User: The site on this Knr4/Smi1-like domain-containing protein mixes many acidic side chains with exposed aromatic ones, so a binder has to accommodate both charge and greasy surface.

The target: MTTPPPLTRDMLELVFQPEELITTPESALDGVTHPDTRHVLATLGIPVRDNPWFDMAEGLDQRLRPVGDWDWDLSDRYEQVPPGAERWISLALIPYDDIAFDPGTGTVWCLPQDADIRLMNSSLRSFVHFLYLLETERPHYDVQMEDSDAEFEPEASQDRIEEAMRAVDPAALDNPQSSWYKVLTYMVDPEHHF

The starting 82-residue minibinder: MSLGDRMWSLRQALRQGDEKAVEEAARVFRPFGIDIEEAVRIPPGLSPSERFRAMRRVLRHVRVSDAEEIREKYLELMERLQ

Model: All structures and binding changes here come from computer prediction, not from the lab. Substitutions are always in the binder, and the partners they touch belong to the target. Each design is compared with the reference, the best so far, initially the starting sequence.

User: Binder Val64 forms a backbone hydrogen bond with target Arg77 and packs against Arg77, Tyr78, Asp114 and Ala115. Is binding better with alanine in place of Val64?

Model: No, it is predicted to be worse. Alanine keeps the hydrogen bond but no longer reaches Asp114. Binder Arg57 gains a salt bridge to Asp71, which apparently cannot make up for the lost packing.

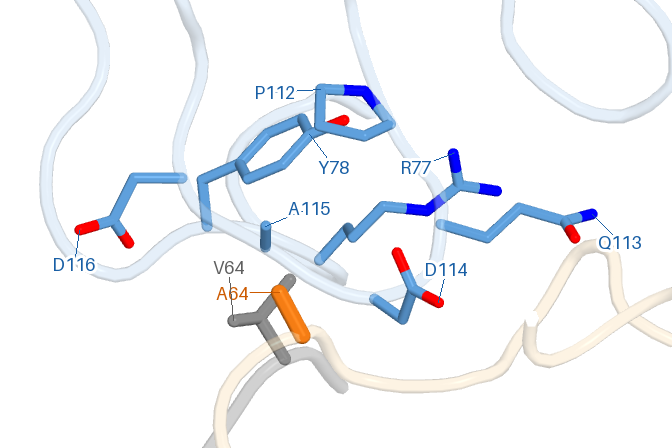
Alanine in place of Val64 near Arg77, Tyr78 and Asp114, with the old side chain gray, the new orange and target residues blue. Only one of the repeated predictions is pictured each time, with dashes for its possible hydrogen bonds; the discussion ignores those that don't recur across predictions.

User: Gly4 grazes Tyr96 and Gln113, Asp5 hydrogen-bonds to Tyr96, Arg53 pairs with Asp55, and Arg63 brushes Asp76 and Arg77. Do valine, isoleucine, methionine and glutamate in their respective places strengthen binding?

Model: No, predicted binding gets far weaker, with no reliable pose. Removing two positive charges and adding glutamate may suit this acidic site poorly, but no substitution is isolated.

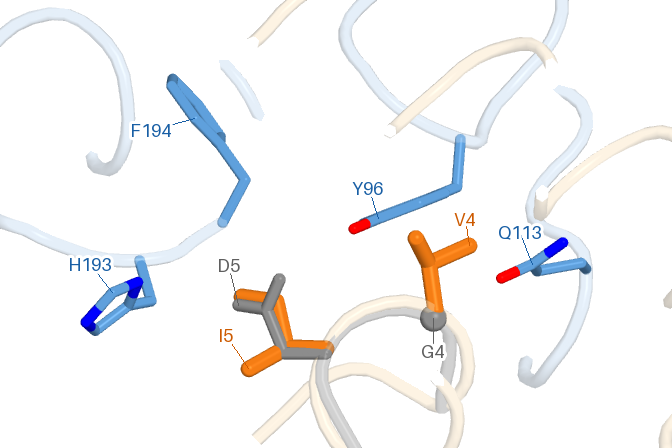
Valine and isoleucine in place of Gly4 and Asp5, overlaid on the reference pose near Tyr96 and Gln113.

User: Arg56 lies against Leu93 and forms a salt bridge with Asp98. Is leucine in place of Arg56, with serine in place of Val64 beside Tyr78, likely to be harmful?

Model: Yes, likely very harmful. The prediction finds no convincing arrangement. Leucine cannot pair with Asp98 and serine offers less nonpolar surface, so either could be responsible.

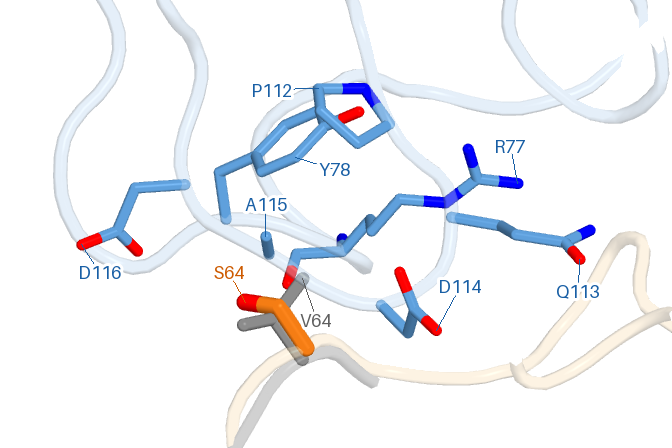
Serine in place of Val64, overlaid on the reference pose near Arg77, Tyr78 and Ala115.

User: Loop residue Val62 only skims Arg77 and Gln113. Rate serine in place of Val62: helps, hurts or neutral?

Model: It hurts badly in the prediction, leaving the pose uncertain. Such faint contacts don't explain this; valine may support the loop leading to Val64.

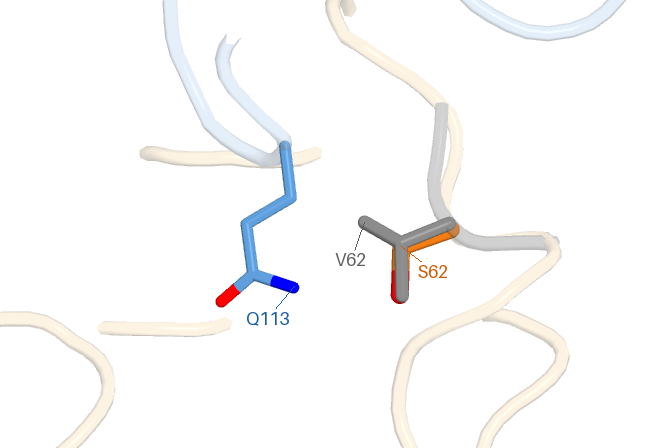
Serine in place of Val62, overlaid on the reference pose near Gln113.

User: Ser2 sits at the fringe of Tyr96, Asp114 and Phe194. What's the verdict on aspartate in place of Ser2?

Model: Indifferent: no real change is predicted. Aspartate pairs with Lys182 and touches Phe194, while binder Arg6 pairs with Asp114. Exposed salt bridges may barely repay the cost of shedding water.

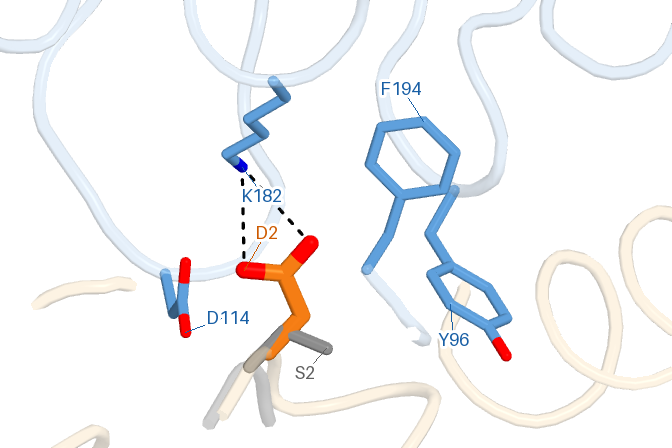
Aspartate in place of Ser2, with Tyr96, Asp114, Lys182 and Phe194.

User: Ser2 and Arg63 both touch the target only lightly. Claim: isoleucine in place of Ser2, with lysine in place of Arg63, beats the reference. Agree or disagree?

Model: Disagree; it is predicted to bind far worse, without a dependable pose. Charge is conserved, so side-chain shape or hydrogen bonding may matter at either position.

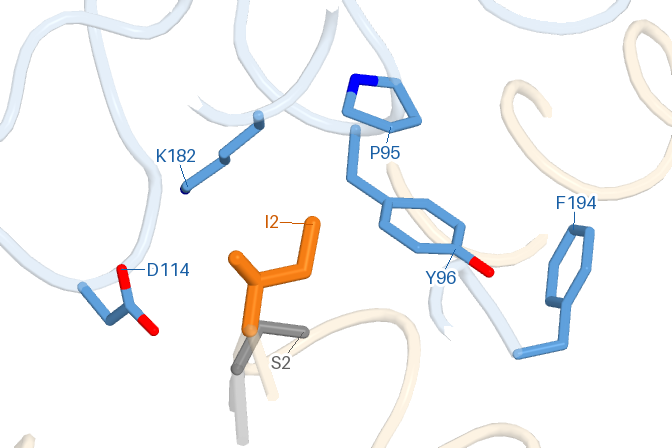
Isoleucine in place of Ser2, near Pro95, Tyr96 and Phe194.

User: Phe52, in the fourth helix, rests on Pro95 and Tyr96. Is binding better with glutamine in place of Phe52 and lysine in place of Arg63, next to Asp76?

Model: No, it is modelled as worse. Glutamine touches Leu93 and Pro95 but loses Tyr96, and lysine hydrogen-bonds to the Asp76 backbone. A polar amide probably suits those rings poorly, though lysine may share the blame.

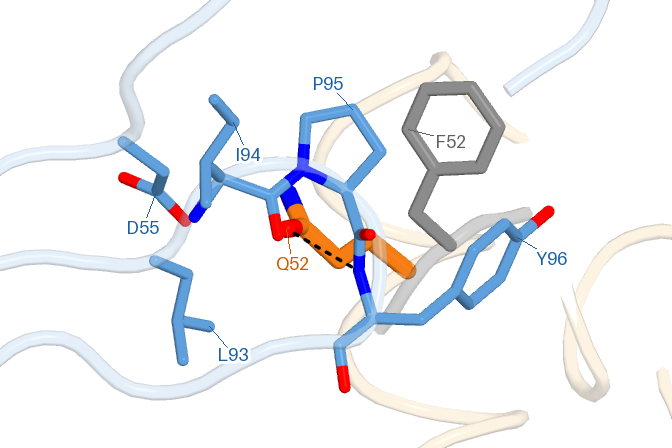
Glutamine in place of Phe52, near Leu93, Pro95 and Tyr96.

User: Leu3 packs on Asp114 and makes a backbone hydrogen bond to it, while Asp5 bonds to Tyr96. Do methionine in place of Leu3 and proline in place of Asp5 strengthen binding?

Model: No, predicted binding stays about the same. Methionine preserves both interactions, proline packs against Tyr96, and binder Arg6 pairs with Asp114. The Asp5 hydrogen bond seems replaceable in this combination.

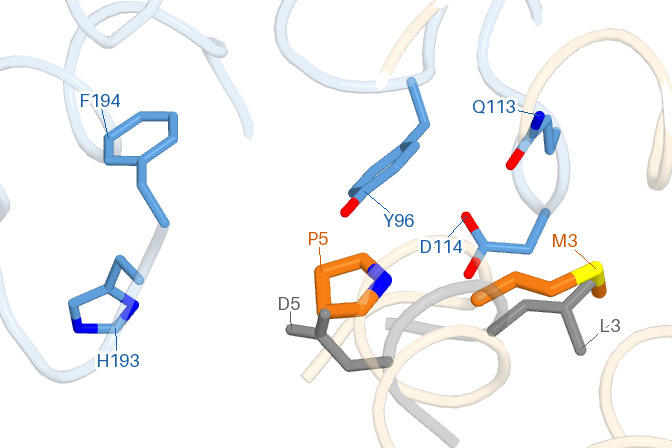
Methionine and proline in place of Leu3 and Asp5, near Tyr96 and Asp114.

User: Neither Arg11 in the first helix nor Ala39 in the third holds a lasting target contact. Are tyrosine in place of Arg11 and methionine in place of Ala39 likely to be harmful?

Model: No, they are predicted to be beneficial, and this design becomes the reference. Neither new residue engages the target, so contacts don't explain the gain. They might steady the binder's fold.

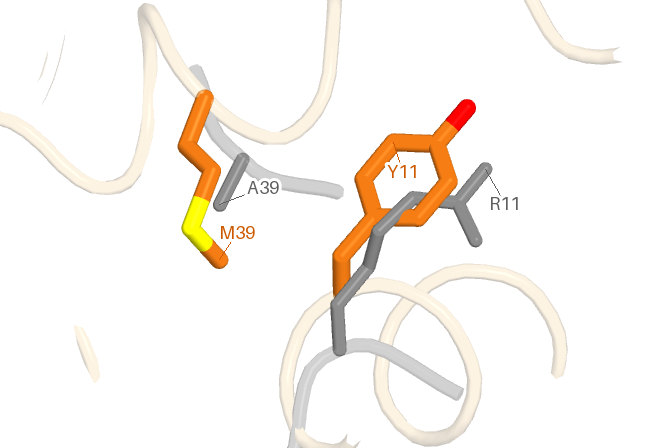
Tyrosine and methionine in place of Arg11 and Ala39, with no target residue close enough to draw.

User: Arg53 leans on Asp55 and forms a salt bridge with it. Rate alanine in place of Arg53.

Model: Neutral, by prediction, so the reference stays. Alanine loses that contact, and binder Arg60 lets go of Asp71 and the Arg77 backbone. These interactions apparently contribute little.

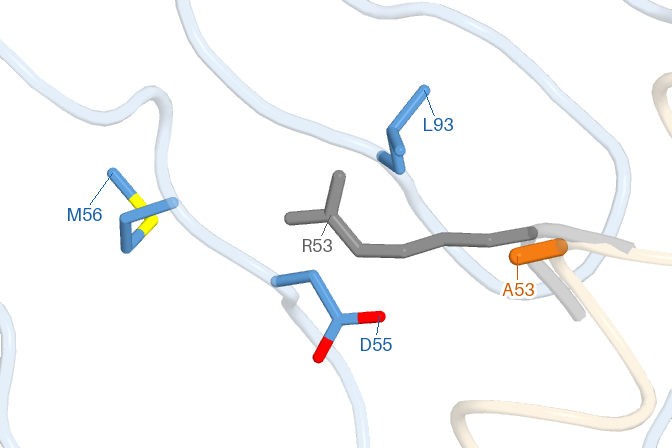
Alanine in place of Arg53, near target Asp55, Met56 and Leu93.

User: Arg53 pairs with Asp55, Arg57 pairs with Asp71, Leu59 packs against Gln113, and Arg63 brushes Asp76 and Arg77. What's the verdict on methionine, asparagine, threonine and tryptophan in their respective places?

Model: Unfavorable: much weaker predicted binding, and no trustworthy pose. One arginine can be spared, but losing three beside an acidic surface may be too much. Shrinking Leu59 or introducing bulky tryptophan could also contribute.

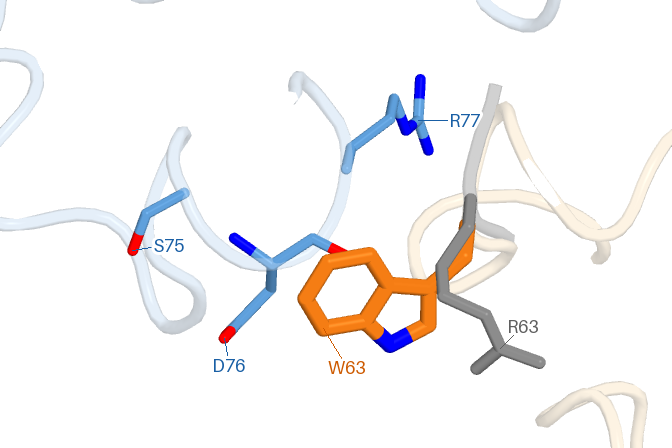
Tryptophan in place of Arg63, near Ser75, Asp76 and Arg77.

User: Asp5 bonds to Tyr96, and Val64 nestles among Arg77, Tyr78, Asp114 and Ala115. Claim: arginine in place of Asp5, with glutamate in place of Val64, beats the reference.

Model: Disagree; it is computed to bind far worse, with no settled pose. Glutamate would bring negative charge into a snug spot beside Asp114, a plausible cause, although arginine's effect is not separated.

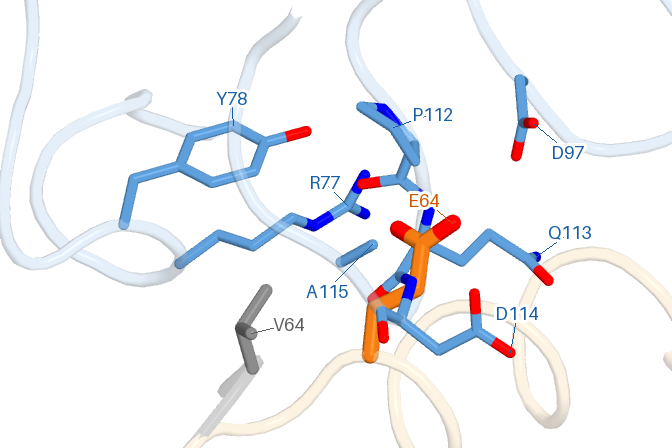
Glutamate in place of Val64, overlaid on the reference pose near Arg77, Tyr78 and Asp114.

User: Ser2 just reaches Tyr96, Asp114 and Phe194. Is binding better with phenylalanine in place of Ser2?

Model: No, it is expected to be worse. The ring packs against Pro95, Tyr96 and Lys182, but binder Leu3 loses both its packing and its hydrogen bond with Asp114. The added bulk seems to displace a useful neighbor.

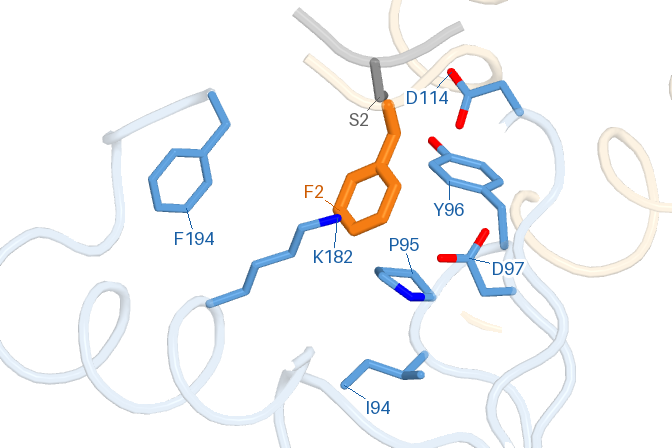
Phenylalanine in place of Ser2, near Pro95, Tyr96, Asp114 and Lys182.

User: Trp8 makes only glancing contact with Tyr96. Does alanine in place of Trp8, with glutamate in place of Val64 between Tyr78 and Asp114, strengthen binding?

Model: No, predicted binding gets far weaker, and the binder cannot be placed with confidence. Glutamate at 64 is again suspect, though removing tryptophan could also loosen the fold.

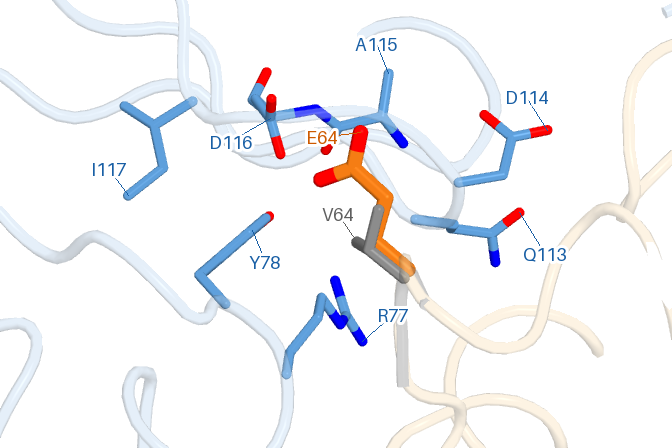
Glutamate in place of Val64, overlaid on the reference pose near Tyr78, Asp114 and Ala115.

User: Arg6 and Pro48 lack stable target contacts, Phe52 covers Pro95 and Tyr96, and Ser65 grazes Glu79. Are leucines in place of Arg6 and Pro48, valine in place of Phe52 and lysine in place of Ser65 likely to be harmful?

Model: No, the prediction is beneficial, making this the new reference. Valine keeps both contacts, lysine packs against Glu79, and the leucines stay clear of the target. Binder Ser2 now packs on Tyr96, Arg56 bonds to the Tyr96 backbone, and Arg71 pairs with Asp114. Binder Ser49 loses a hydrogen bond to Asp55, and Arg60 leaves Asp71 and Trp72. A smaller nonpolar residue at 52 may let the binder settle around Tyr96, but the credit cannot be divided.

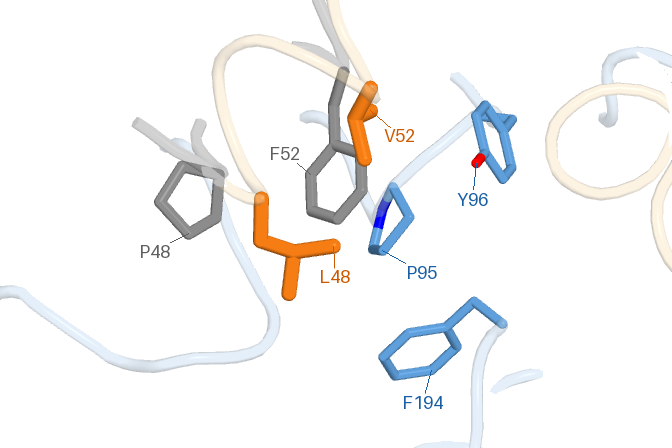
Leucine and valine in place of Pro48 and Phe52, with Pro95, Tyr96 and Phe194.

User: Ser2 now packs on Tyr96 and hydrogen-bonds to the Phe194 backbone, while Arg63 touches Asp76 and bonds to its backbone. Rate isoleucine in place of Ser2 with tyrosine in place of Arg63.

Model: The pair hurts predicted binding greatly. Isoleucine packs against Tyr96 and Phe194, and tyrosine against Arg77 and Glu79, but both hydrogen bonds vanish. Extra packing seems a poor exchange for those bonds and a positive charge.

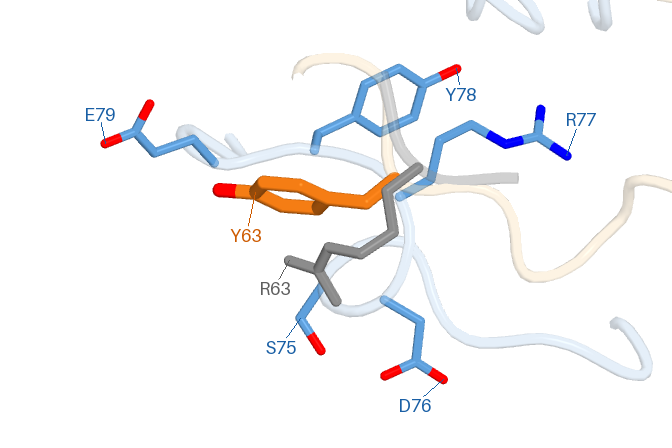
Tyrosine in place of Arg63, near Asp76, Arg77 and Glu79.

User: Ser49, in the fourth helix, has no persistent target contact in this reference. What's the verdict on lysine in place of Ser49?

Model: Favorable: stronger predicted binding, and this becomes the reference. Lysine forms a salt bridge with Asp50 and lies against Asp55. Its long, positive side chain probably helps by reaching an acidic patch that serine leaves unused.

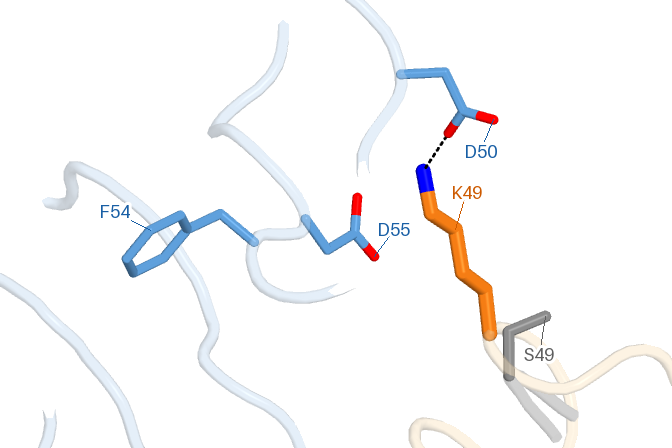
Lysine in place of Ser49, with Asp50, Phe54 and Asp55.

User: Ser2 engages Tyr96 and the Phe194 backbone, and Lys65 rests on Glu79. Claim: phenylalanine in place of Ser2, with serine in place of Lys65, beats the reference.

Model: Disagree; it is predicted to bind worse. Phenylalanine packs on Pro95, Tyr96 and Phe194 without the hydrogen bond, and serine scarcely reaches Glu79. Binder Asp5 and Ala67 gain packing on Tyr96 and Asp114 respectively, but Leu3 slips off Gln113. Bulk at position 2 again seems to disturb Leu3, though losing lysine may also matter.

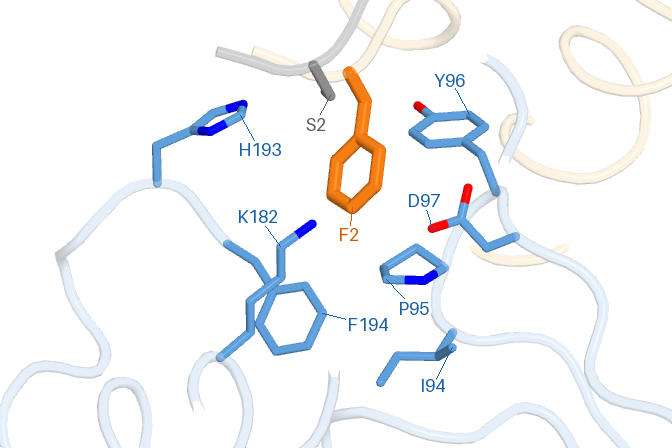
Phenylalanine in place of Ser2, near Pro95, Tyr96 and Phe194.

User: Which design is best overall?

Model: The reference carrying Leu6, Tyr11, Met39, Leu48, Lys49, Val52 and Lys65. It has a confidently modelled interface and is predicted to bind far better than the start.

Its sequence: MSLGDLMWSLYQALRQGDEKAVEEAARVFRPFGIDIEEMVRIPPGLSLKERVRAMRRVLRHVRVKDAEEIREKYLELMERLQ

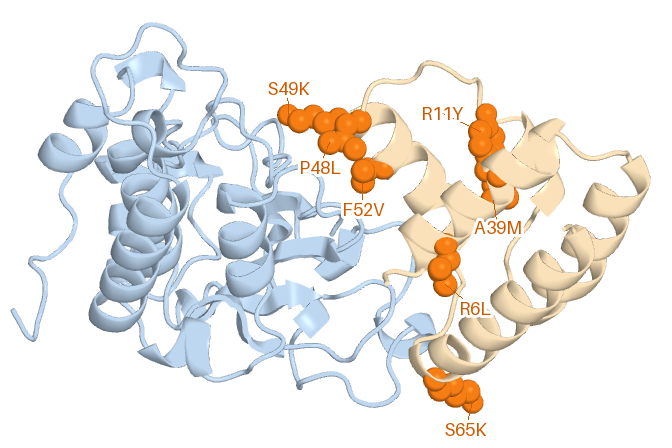
The final complex, with the target pale blue, the binder pale orange and side chains that differ from the start as orange spheres.

User: What does this target want from a binder?

Model: The predictions favor nonpolar packing surrounded by well-placed positive charges. Binder Val52 and Met55 cover target Tyr96, Leu59 meets Gln113, and Leu3 holds Asp114. Val64 fits beside Tyr78 while bonding to the Arg77 backbone, and Val62 is worth keeping despite its faint contacts.

Among the binder's charges, Lys49 at target Asp50 has the clearest support. Arg56 at Asp98, Lys65 at Glu79 and Arg71 at Asp114 complement the site too, though none is tested alone, while Arg53 appears dispensable. Position 2 does best small and polar. Every design replacing Arg63 fares worse, but always alongside other substitutions.

The predictions argue against bulky nonpolar residues at 2, serine at 62, shrinking Val64 and, less certainly, making 64 acidic, making 52 polar or removing several arginines at once.